Client: The target is a polymerase nucleotidyl transferase domain-containing protein from unclassified Chloroflexota.

Target sequence: MEAIQAIVDRIAEKFKPDKIILFGSYAYGDPKPWSDVDLLVVMDTPNGNLAQMLAVSRSLSPHPFGLDIIVHPASVVTGAVAHGDFFLKEIVTRGRVLYEKRHGPVGQQS

Starting minibinder: SREERREELRRIVRRLARELYEELRGKMGSLDAALEEVNRRALAEVSRRGGYFPSAIEFELNKPLLFFLRNA

Consultant: The structures and binding effects are computed rather than measured, so they may be mistaken.

Client: Binder N62 touches target M53 and hydrogen-bonds to target I69's backbone; binder L66 also touches M53. Does N62Y with L66Q help or harm binding?

Consultant: It harms predicted binding. Y62 contacts target N49, L50, M53 and I70 and bonds to L50's backbone, while Q66 takes over the I69 bond. The ring may be too bulky here.

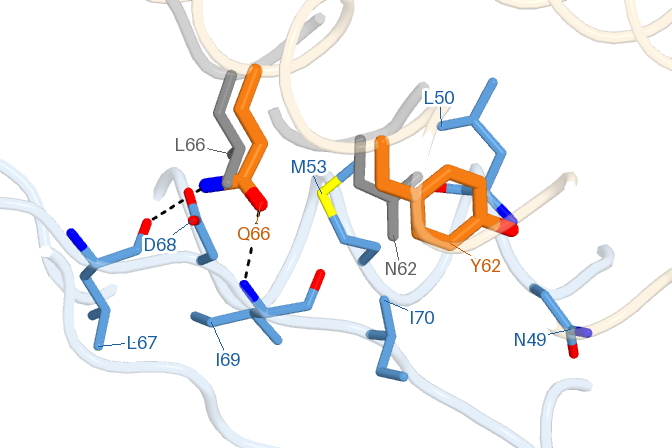
N62Y and L66Q near target M53 and I69, with old side chains gray, new ones orange and target residues blue. Throughout, dashed lines are the polar contacts of just the one model drawn; the text counts only contacts that most of the models share.

Client: Binder L69 rests against target R58, and binder R70 against target H63. Is L69I with R70I beneficial, detrimental or neutral?

Consultant: Neutral, as modelled, so the start remains the running best. The mutant's I69 meets target L54, while its I70 has no lasting partner, suggesting the arginine's contact is replaceable.

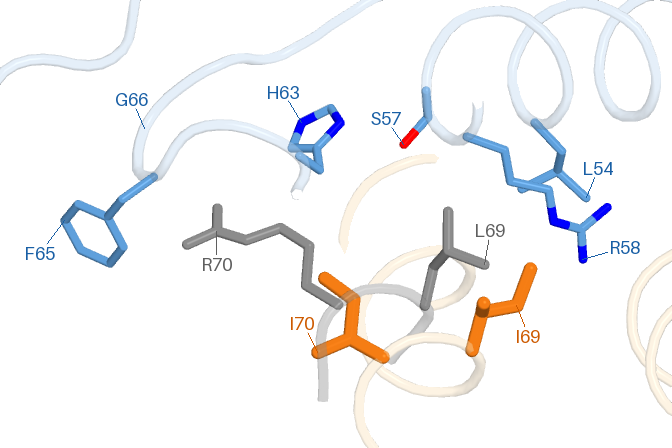
L69I and R70I near target L54, R58 and H63.

Client: Binder F53, in a loop, touches target D85 and F86; binder F59, in helix 3, sits among target F23, D38, D68, I70 and F87. Would F53W with F59Y improve our hit?

Consultant: No, a predicted setback. W53 trades target F86 for G84, and Y59 hydrogen-bonds to D38 but leaves D68. Either lost contact might outweigh the new bond.

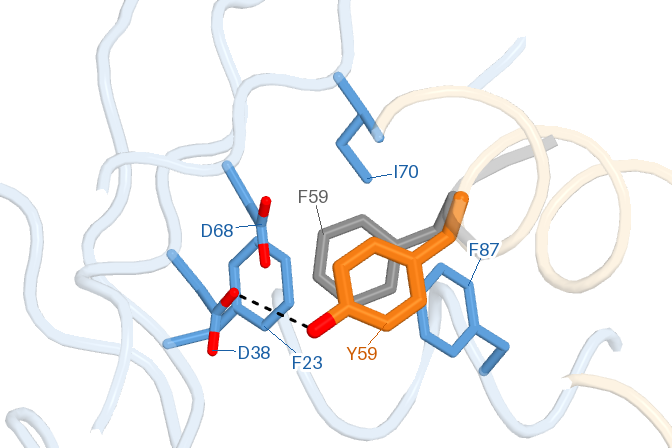
F59Y among target F23, D38, D68, I70 and F87.

Client: Binder K63 forms a salt bridge with target D68. Is binding impaired by K63N?

Consultant: Yes, in the prediction. Asparagine only grazes target D36 and D68, probably lacking the reach and positive charge this acidic patch favors.

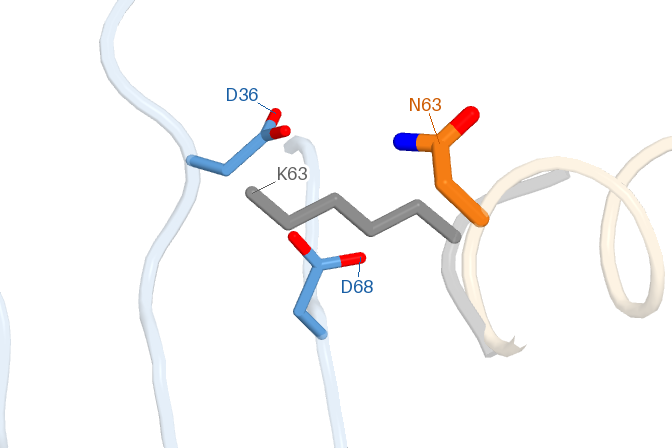
K63N beside target D36 and D68.

Client: Binder A56 touches target F87, and binder F53 lies against target D85 and F86. Is F53E with A56L positive, negative or null for affinity?

Consultant: Positive, by prediction, and this mutant becomes the running best. E53 keeps the D85 contact, and L56 may cover the F87 ring better than alanine, though neither substitution is tested alone.

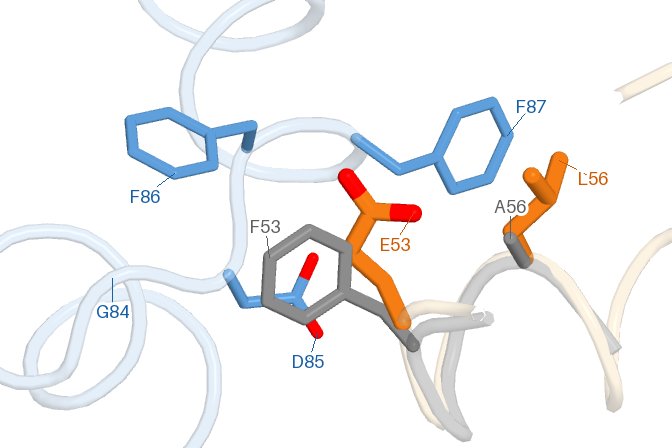
F53E and A56L near target D85, F86 and F87.

Client: Binder L56 and F59 both touch target F87. Is L56D with F59W an improvement over the running best?

Consultant: No, a large predicted step backward. No reliable binding arrangement emerges, so contacts cannot explain it. A charge against F87 could be costly, as could the larger ring.

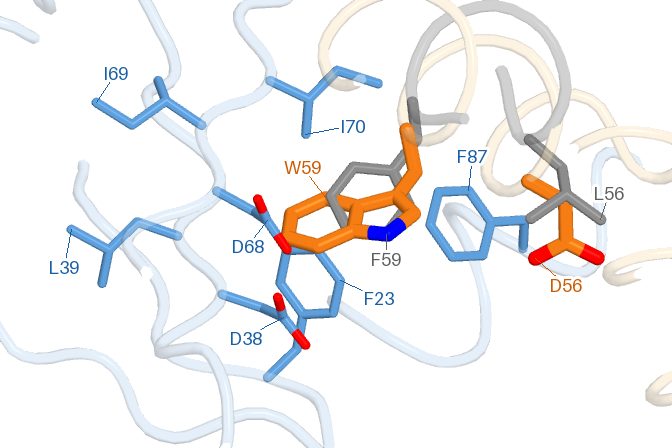
L56D and F59W laid onto the earlier design's pose, near target F23, I70 and F87.

Client: Binder N39, in helix 2, touches target L50, and binder L56 meets target F87. Tell me plainly whether N39K with L56K helps or harms.

Consultant: It harms modelled binding greatly. Both lysines keep those partners, and binder R6 loses its salt bridge to target E90. Charged side chains probably suit these hydrophobic spots poorly.

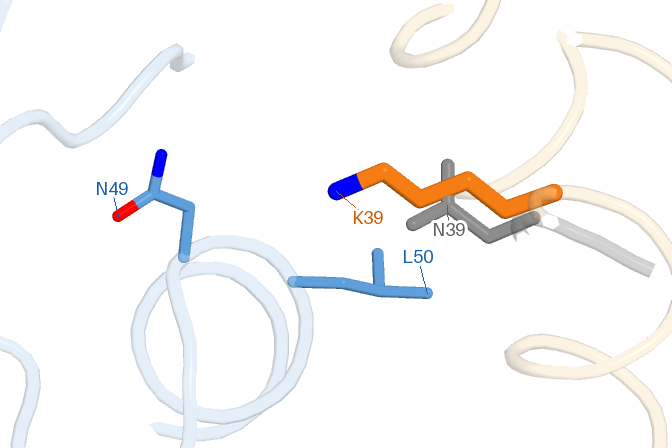
N39K beside target N49 and L50.

Client: Binder N62 still bonds to target I69's backbone. Which label fits N62F: beneficial, detrimental or neutral?

Consultant: Detrimental, as computed. Phenylalanine contacts target M53, D68 and I69 but cannot supply that hydrogen bond, which appears to matter more than added bulk.

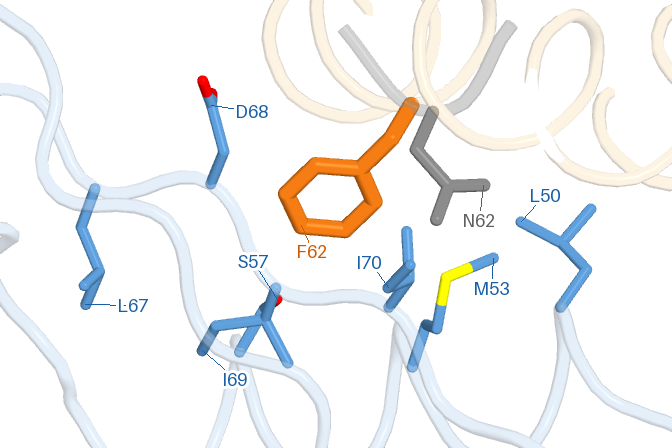
N62F near target M53, D68 and I69.

Client: Binder F59 occupies the pocket around target F23 and I70, and binder L69 touches target R58. Would switching to F59W with L69D improve our hit?

Consultant: Yes, a predicted improvement, and both carry forward. W59 keeps the pocket contacts and adds target I69; D69 touches target L54 and forms a salt bridge with R58. Either could drive the gain. Since tryptophan fits here, L56D looks the likelier cause of the earlier setback.

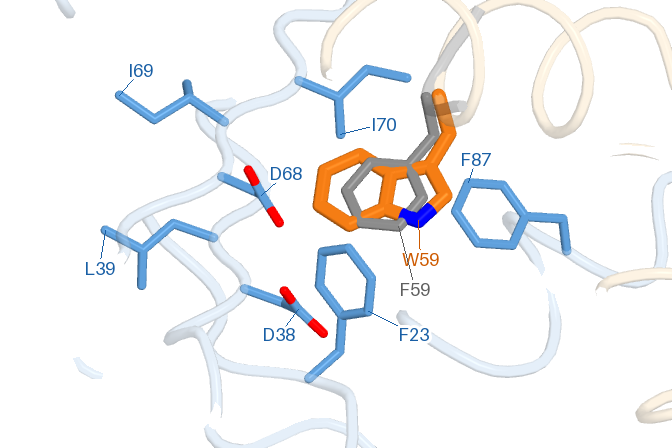
F59W among target F23, D38, I69, I70 and F87.

Client: Binder E36 touches target L50, while binder E58 hydrogen-bonds to target N49 and touches I70. Does E36D with E58D impair binding?

Consultant: Yes, severely, in the prediction. Position 36 now only brushes L50, and position 58 loses its bond, scarcely reaching target I70 and H72. The charges are unchanged, so length probably matters.

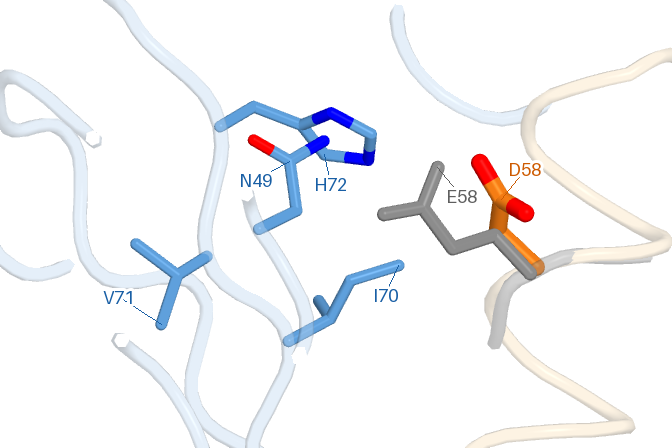
E58D near target N49, I70 and H72.

Client: Binder D69 touches target L54 and pairs with R58. How do you rate D69E for affinity?

Consultant: Null, most likely, on the predictions, so aspartate stays. Glutamate keeps both partners and the salt bridge, suggesting either acid serves.

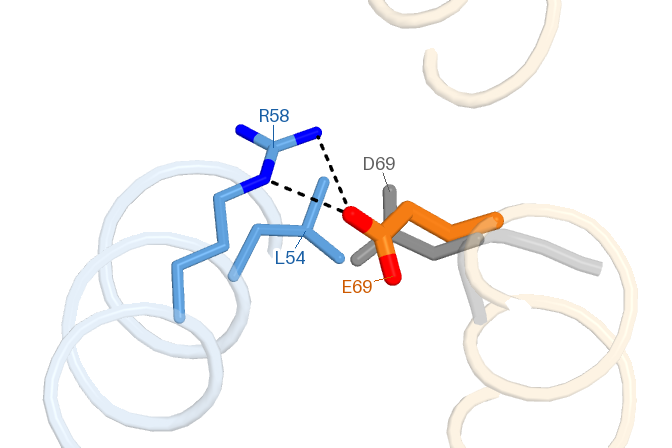
D69E beside target L54 and R58.

Client: Binder L35 touches target L54, and binder E53 sits near the like-charged target D85. Does L35R with E53R improve on the running best?

Consultant: No, it is predicted to be far worse. The mutant has no dependable placement, leaving the cause unclear. Arginine might complement D85, but a charge against L54 could cost more.

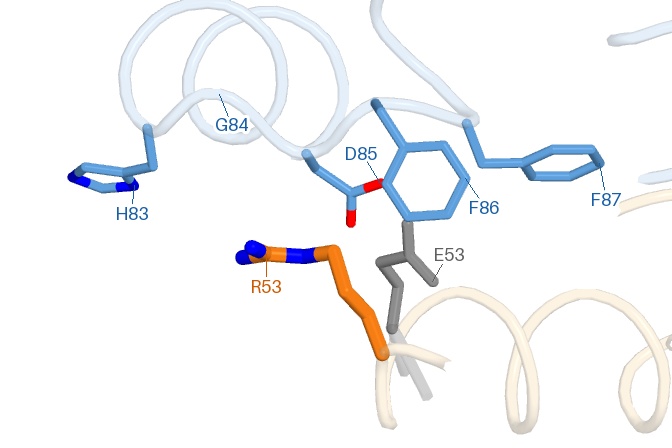
E53R near target D85, F86 and F87.

Client: Binder L56 leans on target F87. Does L56M help or harm?

Consultant: It harms expected binding. Methionine still touches F87, so the contacts offer no explanation; branched, less flexible leucine may simply fit better.

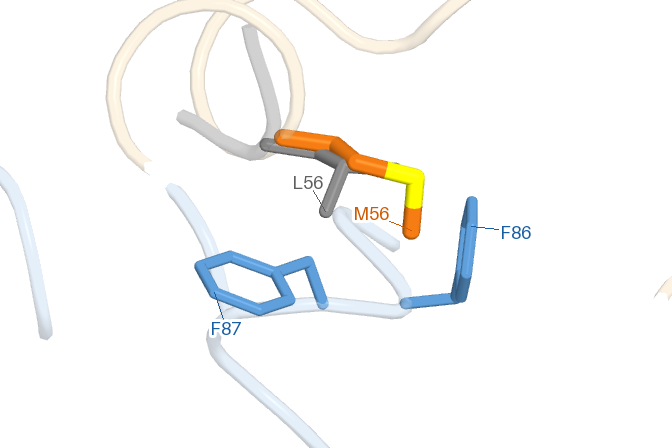
L56M beside target F86 and F87.

Client: Binder R2 and D32 form salt bridges with target E90 and R58, respectively. What label would you give R2H with D32I?

Consultant: Detrimental, as modelled. H2 makes no persistent contact, and I32 touches target L54 instead. Losing one or both charge pairs is the likely cost.

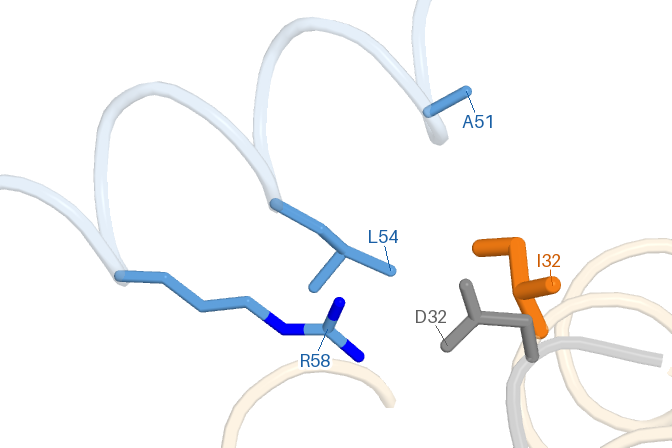
D32I near target A51, L54 and R58.

Client: Binder E58 bonds to target N49 and rests on I70. Would swapping in E58Y improve our hit?

Consultant: No, a major predicted setback. The complex is too uncertain to show new contacts, but a bulky ring may be unable to reproduce glutamate's bond.

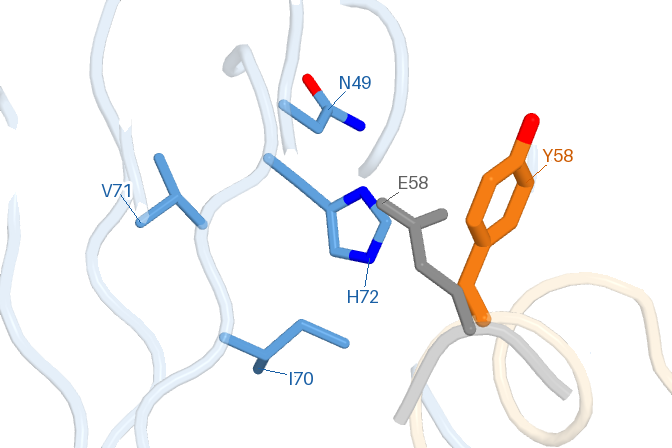
E58Y near target N49, I70 and H72.

Client: Binder D32 pairs with target R58, and binder N62 bonds to target I69. Is binding impaired by D32W with N62W?

Consultant: Yes, heavily, as computed. W32 touches target L54, and W62 touches target M53 and I69, but both polar links vanish. Binder W59 also loses target I69, which suggests crowding.

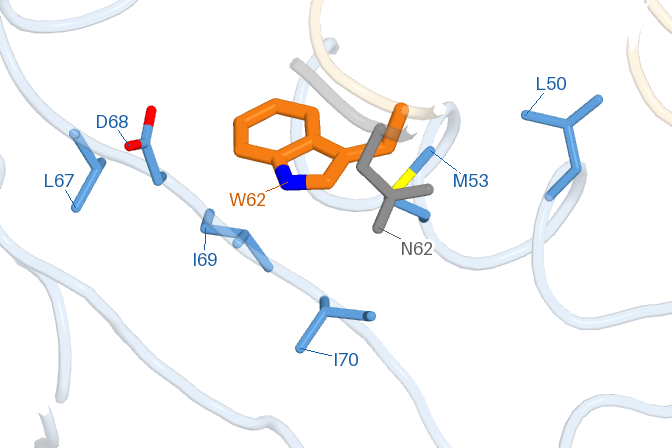
N62W near target M53 and I69.

Client: Binder L66 lies against target M53. Is L66N positive, negative or null for affinity?

Consultant: Positive, by prediction, making this the running best. N66 keeps M53 and adds a hydrogen bond to target S57, the likely benefit of a small polar group here. Binder E53 also gains a bond to target F87's backbone.

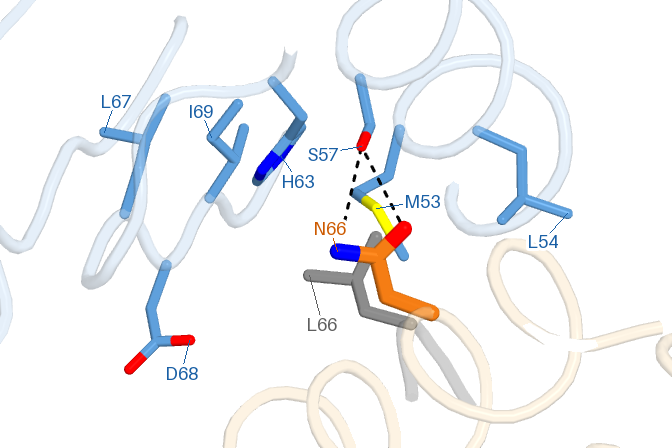
L66N beside target M53 and S57.

Client: Binder E7, in helix 1, has no regular target partner. Is the E7R mutant an improvement?

Consultant: No, it is predicted to be on par and is not kept. R7 also finds no partner, which may explain the tolerance, although binder N66 loses contact with target M53.

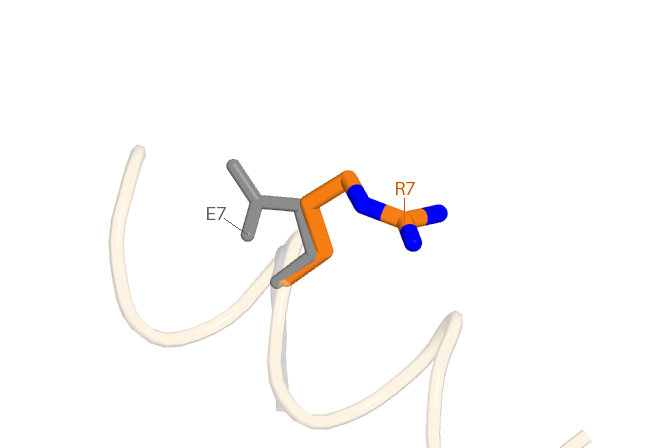
E7R, with no target residue close enough to draw.

Client: Binder E53 touches target D85 and bonds to target F87's backbone, while binder L56 rests on F87. Does E53Y with L56G help or harm?

Consultant: It harms predicted binding greatly. Y53 lies along target G84, D85 and F86, bonding to G84's backbone, while G56 hardly reaches F87. Glycine may cost both packing and helix stability, though tyrosine could share the blame.

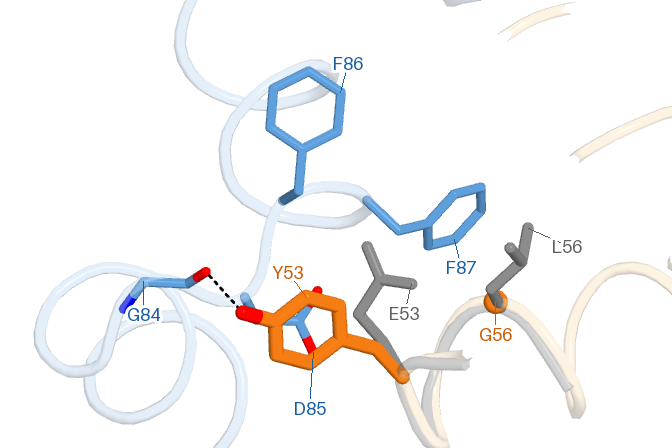
E53Y and L56G near target G84, D85, F86 and F87.

Client: Which design is best overall?

Consultant: The one carrying F53E, A56L, F59W, L66N and L69D, predicted to bind far better than the start: SREERREELRRIVRRLARELYEELRGKMGSLDAALEEVNRRALAEVSRRGGYEPSLIEWELNKPLNFFDRNA

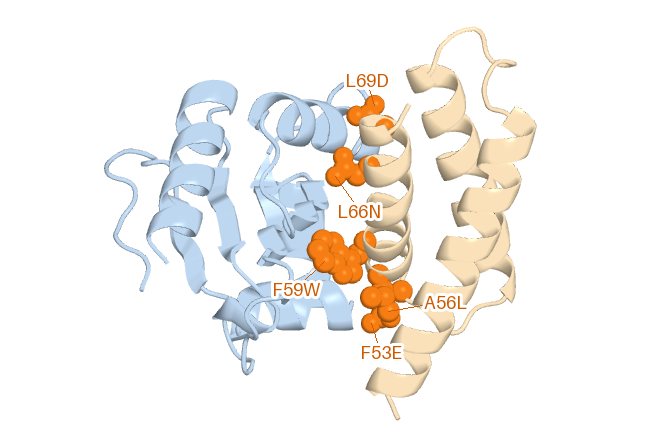
The final complex, with the target pale blue, the binder pale orange and side chains that differ from the start as orange spheres.

Client: What does this target want from a binder?

Consultant: The predictions favor an interface carried by helix 3. Its hydrophobic anchors are leucine at binder position 56, against target F87, and a large aromatic at 59, in the pocket around target F23 and I70. Its polar groups need the reach to meet their partners: binder E58 to target N49, binder N62 to target I69's backbone, binder K63 to target D68 and binder N66 to target S57. Acids at binder positions 32 and 69 complement target R58, while binder E36 and N39 rest on target L50.

The predictions disfavor aromatics at binder positions 58 and 62, methionine at 56 and asparagine at 63. Less certainly, because the evidence comes from paired substitutions, they also argue against charge or glycine at 56, shorter acids at 36 and 58, and hydrophobic replacements at 32.